Student: How does a helical minibinder grip a site made largely of loops, where exposed backbone and charged side chains lie among small hydrophobic groups? The target is 4-hydroxy-tetrahydrodipicolinate synthase.

Target sequence: MRKAISGVLTAIVTPFTAEGALNLPALRQQVQRQLAAGNGIFCGGTNGEFFVLNEEEKIAVARTCVEEAAGRAPVVAHIGEVSTRETRRLGQQIARLGVDAVSAITPWFVPLKQEELINHYTAIADALSVPLFLYNIPARTGNTIAPETARQLARHENIVGIKDSAGSYDSLKGFLDAVRDIDGFDVLNGPDSLIHQGFVDGCSACISGLANVAPAEINAIWSRFHAGDIAGSRQAQEQVTGLRTDLYKVAFSPAAVKKALQLMGHEVGDSRYAVQFSDHQLQQIKNIINTYLH

Starting binder: NDRDRIRRFLRRMKLMIAEMIDEIIAEDEAADDDDDNAERRERNRRTKRFLYRLRRFVWRALREVDDEEADDDRR

Predicted structure:
Amino acid sequence: MRKAISGVLTAIVTPFTAEGALNLPALRQQVQRQLAAGNGIFCGGTNGEFFVLNEEEKIAVARTCVEEAAGRAPVVAHIGEVSTRETRRLGQQIARLGVDAVSAITPWFVPLKQEELINHYTAIADALSVPLFLYNIPARTGNTIAPETARQLARHENIVGIKDSAGSYDSLKGFLDAVRDIDGFDVLNGPDSLIHQGFVDGCSACISGLANVAPAEINAIWSRFHAGDIAGSRQAQEQVTGLRTDLYKVAFSPAAVKKALQLMGHEVGDSRYAVQFSDHQLQQIKNIINTYLH
Amino acid sequence: NDRDRIRRFLRRMKLMIAEMIDEIIAEDEAADDDDDNAERRERNRRTKRFLYRLRRFVWRALREVDDEEADDDRR
Repeated sequence: MRKAISGVLTAIVTPFTAEGALNLPALRQQVQRQLAAGNGIFCGGTNGEFFVLNEEEKIAVARTCVEEAAGRAPVVAHIGEVSTRETRRLGQQIARLGVDAVSAITPWFVPLKQEELINHYTAIADALSVPLFLYNIPARTGNTIAPETARQLARHENIVGIKDSAGSYDSLKGFLDAVRDIDGFDVLNGPDSLIHQGFVDGCSACISGLANVAPAEINAIWSRFHAGDIAGSRQAQEQVTGLRTDLYKVAFSPAAVKKALQLMGHEVGDSRYAVQFSDHQLQQIKNIINTYLH
Repeated sequence: NDRDRIRRFLRRMKLMIAEMIDEIIAEDEAADDDDDNAERRERNRRTKRFLYRLRRFVWRALREVDDEEADDDRR
């Protein structure tokens, strides 16, 4: 049976103007770059800097992605807030925009038990008219979704999968093993280093931040795998592994990705949070672009 | 062509199902918590569960249309 979401979805950046306001024309341009490469859109996530957007801005980003995609590719919008109430409220507004699905990061800052996570996600899913993906990224939230918790949540007909960004193969394998036999629950690979292996092991899609910078190169991992060229898919992963490793050593991925895009001539602006690049770091990113991206 | 007509029909069904779910959610959020509303809420939960399953079927059908197109393009 076919998965609901498949292939590459780009964890698209949120462009800002020089003054720090949303740059929606630039967002439309970035959406079109991804569509041209065959990629879908995951907007308003970590790479979308949801943590520095207000509600009106989150809605504007999702609306713009849906309008620009125009049904040509899937659009998944992130709706996560710390509270269940605010996640439900944002999710209902974003669902009305025509997104294909939504995703909700675990609450951050406040530690939760697994049964509290189950209650949280069940209440969100019950309030939504579009499918919900869980979103596991323990390093950013301090909360971990256990594989057994994901299996229990998969019983809800409106919870259709999990994006795993824990960063380890063991985490990804844990989810796959726990839910492989559940029809209609997909595991989505988050780490850019695990895209090929994720597809081999049964992930239906990846959600890639690196695809902002290298949309066609990331898509090649999927398209070769999907065509049955497993060795070619592995080779495509190897070609981007150096880029991923070098770029993400310079800075946290949303800022590193945005800076690379700026240096490539894209009008995406700086991050809103307090990140700075030294002249050395800027030269490192220029060198990385020249080495890996012609 | 016939694939485009099927796609448009299935997308319209997807939107209609979402609208039906939204109406149920709105009804349950507006209603008081009393015994008469308890039976209605339970009926609504069952209807939502059915609509979620129907939406999944529509999504599978959309994917099958896309897969058939991709297979034909490879020939």

Tutor: It has to replace the water around any polar group it buries while fitting the nonpolar surface. Every structure and change in binding we discuss is a computational prediction, not an observation.

Student: We begin with A18V+K48Y. The binder's Ala18, in helix 1, grazes target Ser129, and its Lys48, in helix 2, hydrogen-bonds to the backbone of target Asp126. What happens?

Tutor: The pair is strongly disfavored by the calculation, so the starting design remains the parent, the one we build on. No reliable pose emerges. Crowding by valine or loss of the lysine's bond could be responsible, but this step cannot separate them.

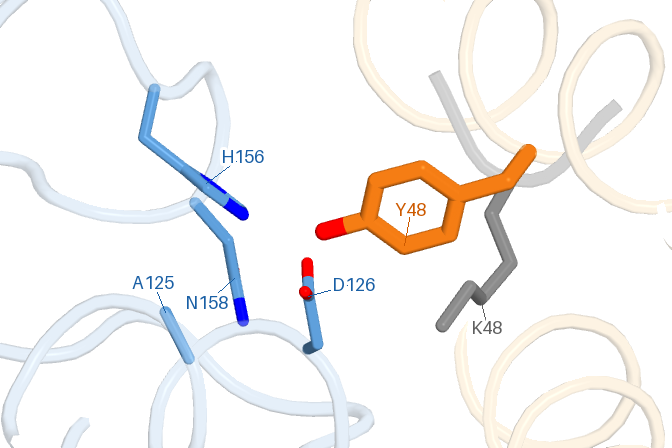
K48Y laid onto the parent's pose, with the old side chain gray, the new one orange, and target Ala125, Asp126, His156 and Asn158 blue. Dashes in these pictures mark polar contacts in a single prediction; the text follows the consensus of the predictions, so the two can differ.

Student: What about I25T? Ile25, in binder helix 1, rests against target Ala127 and Leu128.

Tutor: Predicted binding is reduced, and we keep Ile25. Threonine touches only Ala127, and binder Tyr52 loses its hydrogen bonds to the target backbone at Ala125 and Leu128. The larger hydrophobic side chain probably helps seat both helices.

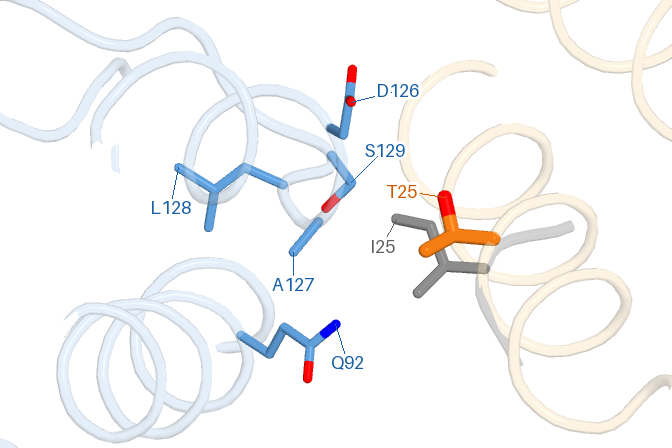
I25T beside target Ala127, Leu128 and Ser129.

Student: And A18S alone, at the alanine that brushes target Ser129?

Tutor: It outperforms the parent in silico and takes its place. Binder Ser18 hydrogen-bonds to the Ser129 backbone, and binder Arg55 gains packing against target Val130. A hydroxyl seems to satisfy the loop while adding little bulk.

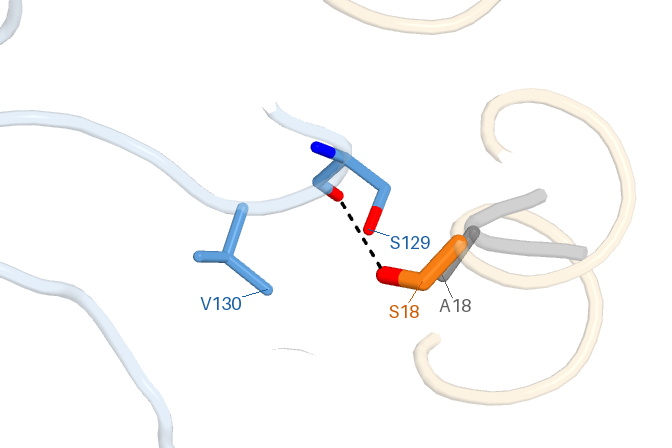
A18S beside target Ser129 and Val130.

Student: Next is I21R+R74Q. Binder Ile21, in helix 1, lies against target Ser129, while Arg74, at the end of helix 2, hardly reaches target His226.

Tutor: This variant is predicted to bind far more weakly and is dropped. It has no dependable placement on the target. I suspect the long, charged arginine fits poorly where isoleucine packs, though neither mutation is tested alone.

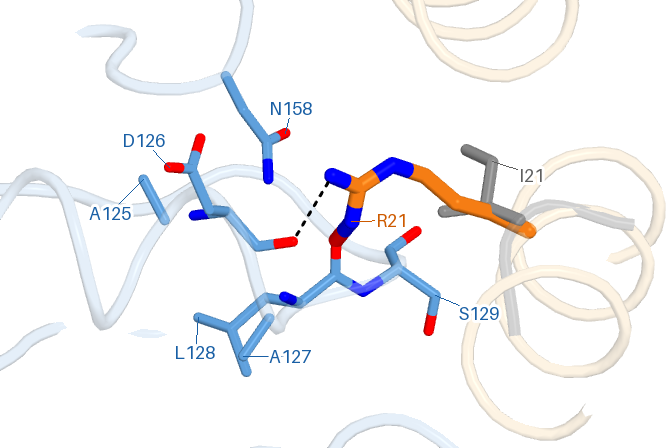
I21R near target Ala127, Leu128 and Ser129.

Student: How about W59R+E64Y, in helix 2? Binder Trp59 covers target Ala4, Ile5, Asp100, Ala101 and Pro131, and binder Glu64 leans on target Arg2.

Tutor: Predicted binding is greatly reduced, so the parent stays. Arg59 touches target Val160 instead, Tyr64 finds no steady partner, and the pose shifts. Some contacts appear, but binder Lys14 and Arg56 lose their salt bridges to target Asp100 and Glu157, respectively. Removing the broad ring from a mostly nonpolar patch is a plausible cause, although E64Y may contribute.

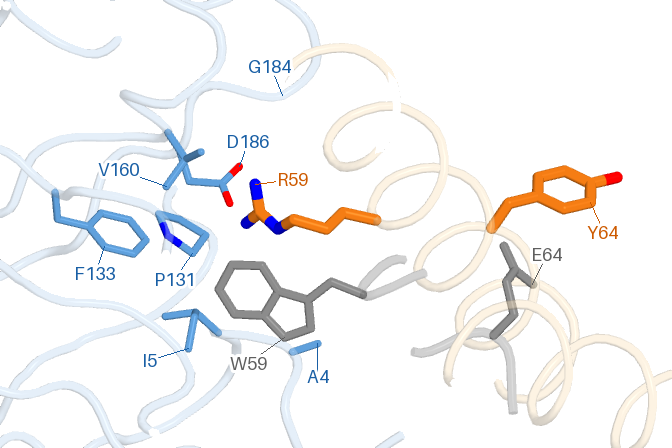
W59R+E64Y with target Ala4, Ile5, Pro131 and Val160.

Student: What does R63A do? Arg63, in binder helix 2, contacts target Arg2 and Ala4, with the two arginines close together.

Tutor: The calculation favors it, and it is carried forward. Ala63 keeps both packing contacts, and its backbone hydrogen-bonds to Arg2. The likely benefit is relief from repulsion between positive charges.

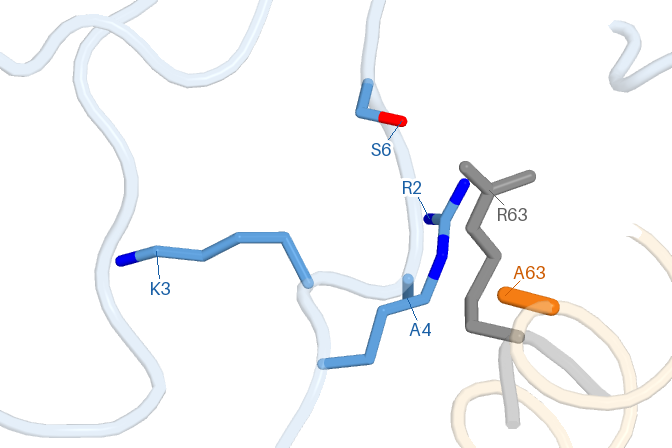
R63A beside target Arg2, Lys3 and Ala4.

Student: Then K48Y+Y52N? Binder Lys48 bonds to the target's Asp126 backbone. Tyr52, a turn along helix 2, bonds to the backbone of target Ala125 and Leu128 and lies against Glu157 and Asn158.

Tutor: It underperforms badly in silico and is set aside. The model cannot settle on a complex. Both variants containing K48Y behave this way, which casts suspicion on that mutation, but each carries a second change.

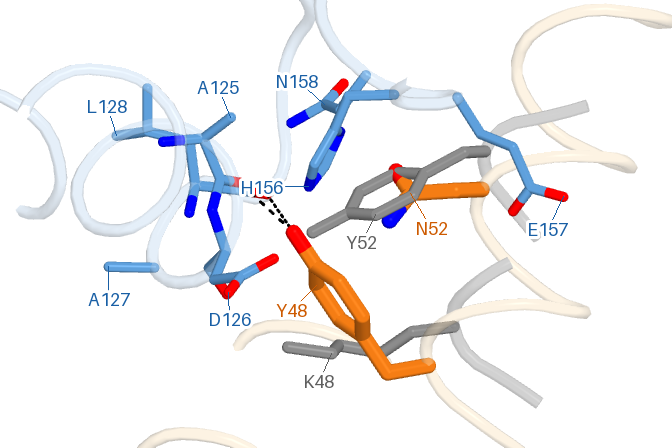
K48Y+Y52N with target Ala125, Asp126, Leu128 and Asn158.

Student: Consider L62I+D67A, also in helix 2. Binder Leu62 has no lasting target contact, while Asp67 packs and forms a salt bridge with target Arg2.

Tutor: Predicted binding is improved, making this the parent. Ile62 stays off the target, and Ala67 touches Arg2 without the salt bridge. Binder Glu64 gains a hydrogen bond to the Arg2 backbone as Ala63 loses its own bond to that residue. These contacts do not clearly explain the gain. Alanine's preference for helices might help, but so might the isoleucine.

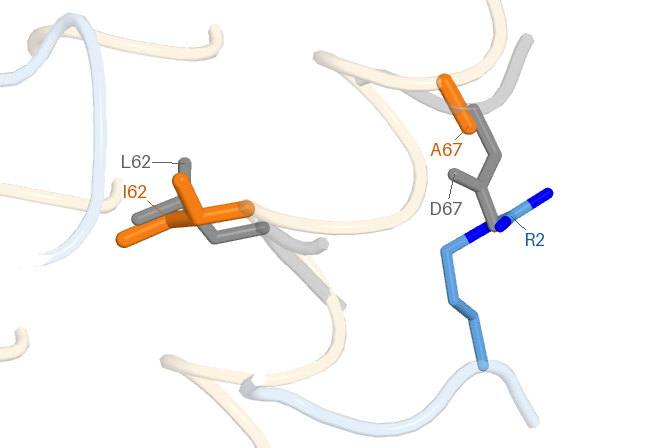
L62I+D67A with target Arg2.

Student: What of S18D+R55E? Binder Ser18 bonds to the target's Ser129 backbone. Arg55, in helix 2, bonds to the target's Asp100 backbone and lies across Val130 and Pro131.

Tutor: The calculation heavily disfavors the pair, and neither is kept. Asp18 still touches Ser129 and Glu55 touches Pro131, but both hydrogen bonds vanish. The salt bridge to Asp100 also passes from binder Lys14 to Arg11. Carboxylates cannot donate to backbone carbonyls and may be repelled by Asp100, so either mutation could be costly.

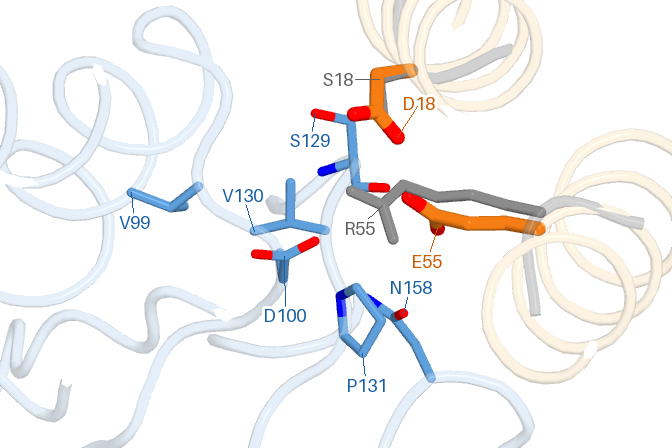
S18D+R55E with target Asp100, Ser129, Val130 and Pro131.

Student: And D34G? Asp34 sits in the binder's loop, with no steady partner on the target.

Tutor: Predicted binding is essentially unchanged, and the parent retains Asp34. Glycine makes no steady contact either, so this position apparently matters little to the interface.

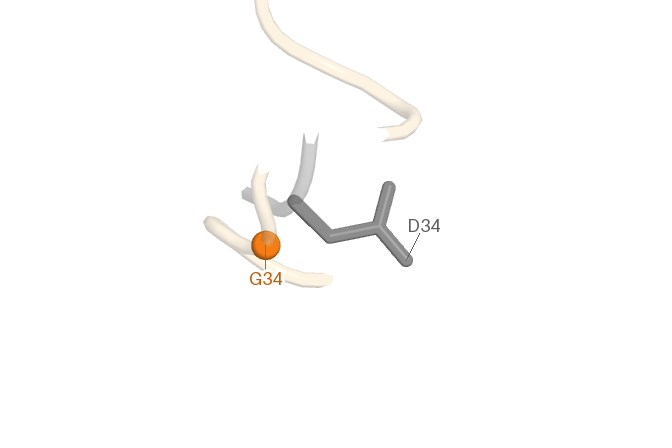
D34G, with no target residue near enough to be drawn.

Student: Now R60H+E64Q, in helix 2. Binder Arg60 bonds to the backbone of target Met1 and Arg2, packs against Met1 and Ala4, and forms a salt bridge with Asp183. Binder Glu64 touches Arg2 and bonds to its backbone.

Tutor: This design is predicted to bind more weakly, so we keep the parent. His60 packs against target Met1, Lys3 and Ala4 without the arginine's polar links, and Gln64 only skims Arg2. Packing alone probably cannot replace the bonds lost at these two positions.

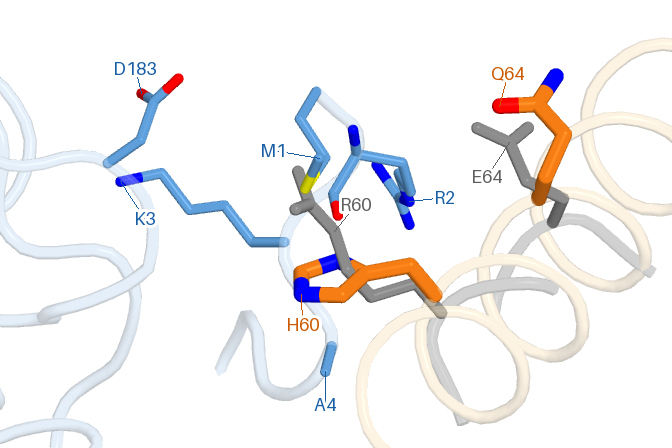
R60H+E64Q with target Met1, Arg2, Ala4 and Asp183.

Student: How does F57A+W59F fare? In binder helix 2, Phe57 touches target Met1, and Trp59 spans the target patch of Ala4, Ile5, Asp100, Ala101 and Pro131.

Tutor: It underperforms by a wide margin in silico and is discarded. Ala57 loses Met1, Phe59 reaches only Ala4, and binder Arg60 and Ala63 lose their packing on Ala4. Both replacements of Trp59 give up most or all of the patch, suggesting that the large ring matters, though each comes with another mutation.

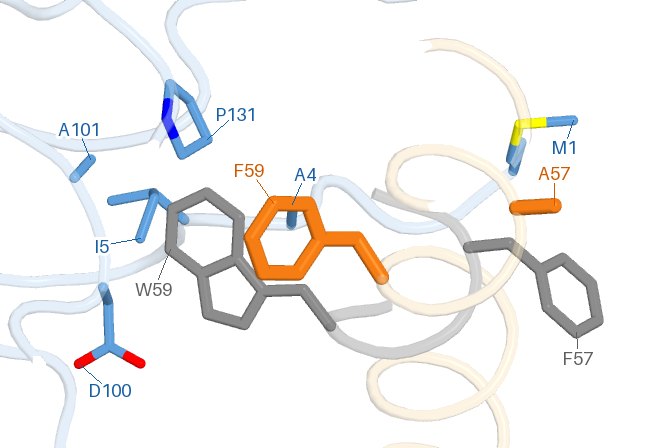
F57A+W59F with target Met1, Ala4, Ile5 and Pro131.

Student: What about K48H by itself, at the lysine that bonds to the target's Asp126 backbone?

Tutor: Predicted binding is sharply reduced, and Lys48 stays. There is no trustworthy pose to inspect, but here the effect belongs to one position. Lysine's flexible reach and positive charge may suit that backbone in a way that neither histidine nor tyrosine can.

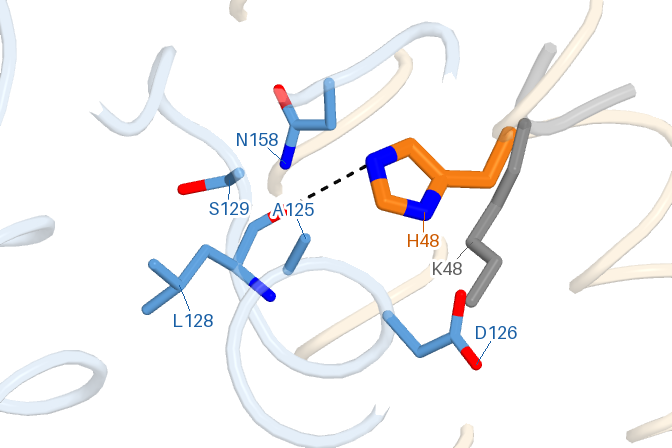
K48H near target Ala125, Asp126 and Asn158.

Student: And R55Y+D66N? Binder Arg55 bonds to the target's Asp100 backbone and covers Val130 and Pro131. Asp66, further along helix 2, has no stable target contact.

Tutor: The pair is predicted to bind more tightly and becomes the parent. Tyr55 keeps the packing and bonds to the backbone of both Val99 and Asp100 on the target. Asn66 bonds to the backbone of target Gly71 and Arg72, and binder Arg7 and Arg11 settle against the same loop. Binder Asp22 loses its bond to target Ser129, and binder Arg60 its bridge to target Asp183. The new contacts seem to outweigh those losses, but the credit cannot be divided between the mutations.

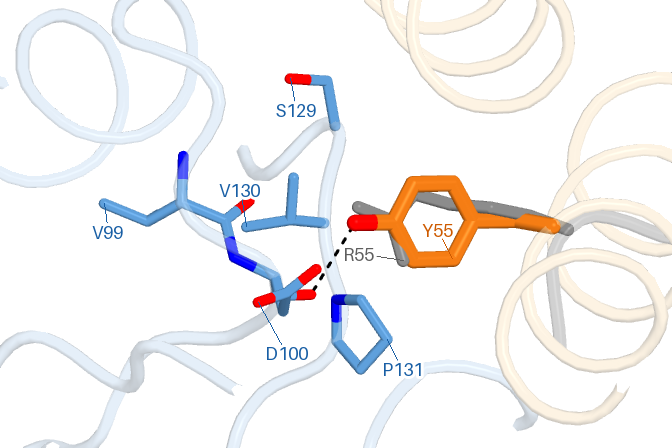
R55Y with target Val99, Asp100, Val130 and Pro131.

Student: Which design is best overall?

Tutor: That one, A18S+R55Y+L62I+R63A+D66N+D67A. Its predicted binding is greatly improved over the start, and its interface is modelled with confidence.

Final binder: NDRDRIRRFLRRMKLMISEMIDEIIAEDEAADDDDDNAERRERNRRTKRFLYRLYRFVWRAIAEVNAEEADDDRR

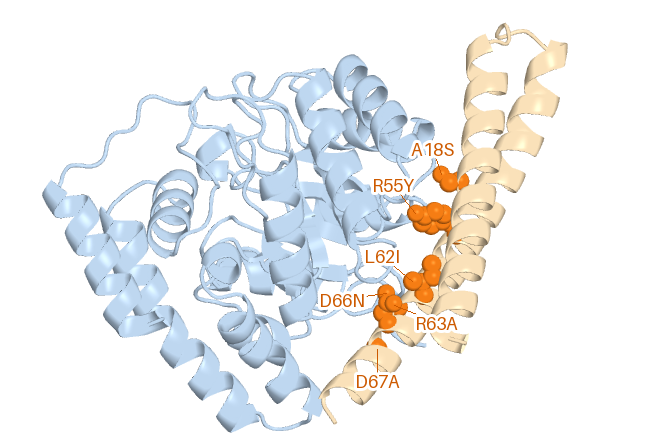
The final complex, with the target pale blue, the binder pale orange, and side chains that differ from the start as orange spheres.

Student: So what does this target want from a binder?

Tutor: The predictions favor side chains that donate hydrogen bonds to its exposed backbone. Single mutations support binder Lys48 at target Asp126 and a small hydroxyl, binder Ser18, at target Ser129. The binder's Tyr52, Tyr55 and Asn66 follow the same pattern, with evidence only from paired mutations.

They also favor hydrophobic cover from binder Ile25 over target Ala127 and Leu128, and probably from binder Ile21 over Ser129 and Trp59 over the patch around Ile5 and Pro131. Near target Arg2, they prefer alanine to arginine at binder position 63, with Arg60 and Glu64 retained. Modelled salt bridges, such as binder Lys14 to target Asp100 and binder Arg53 to target Glu157, accompany these contacts.

The calculations argue against a ring at binder position 48, a smaller polar residue at 25, or a positive charge at 63. Less certainly, they disfavor acids at 18 and 55, arginine at 21, and giving up the tryptophan at 59.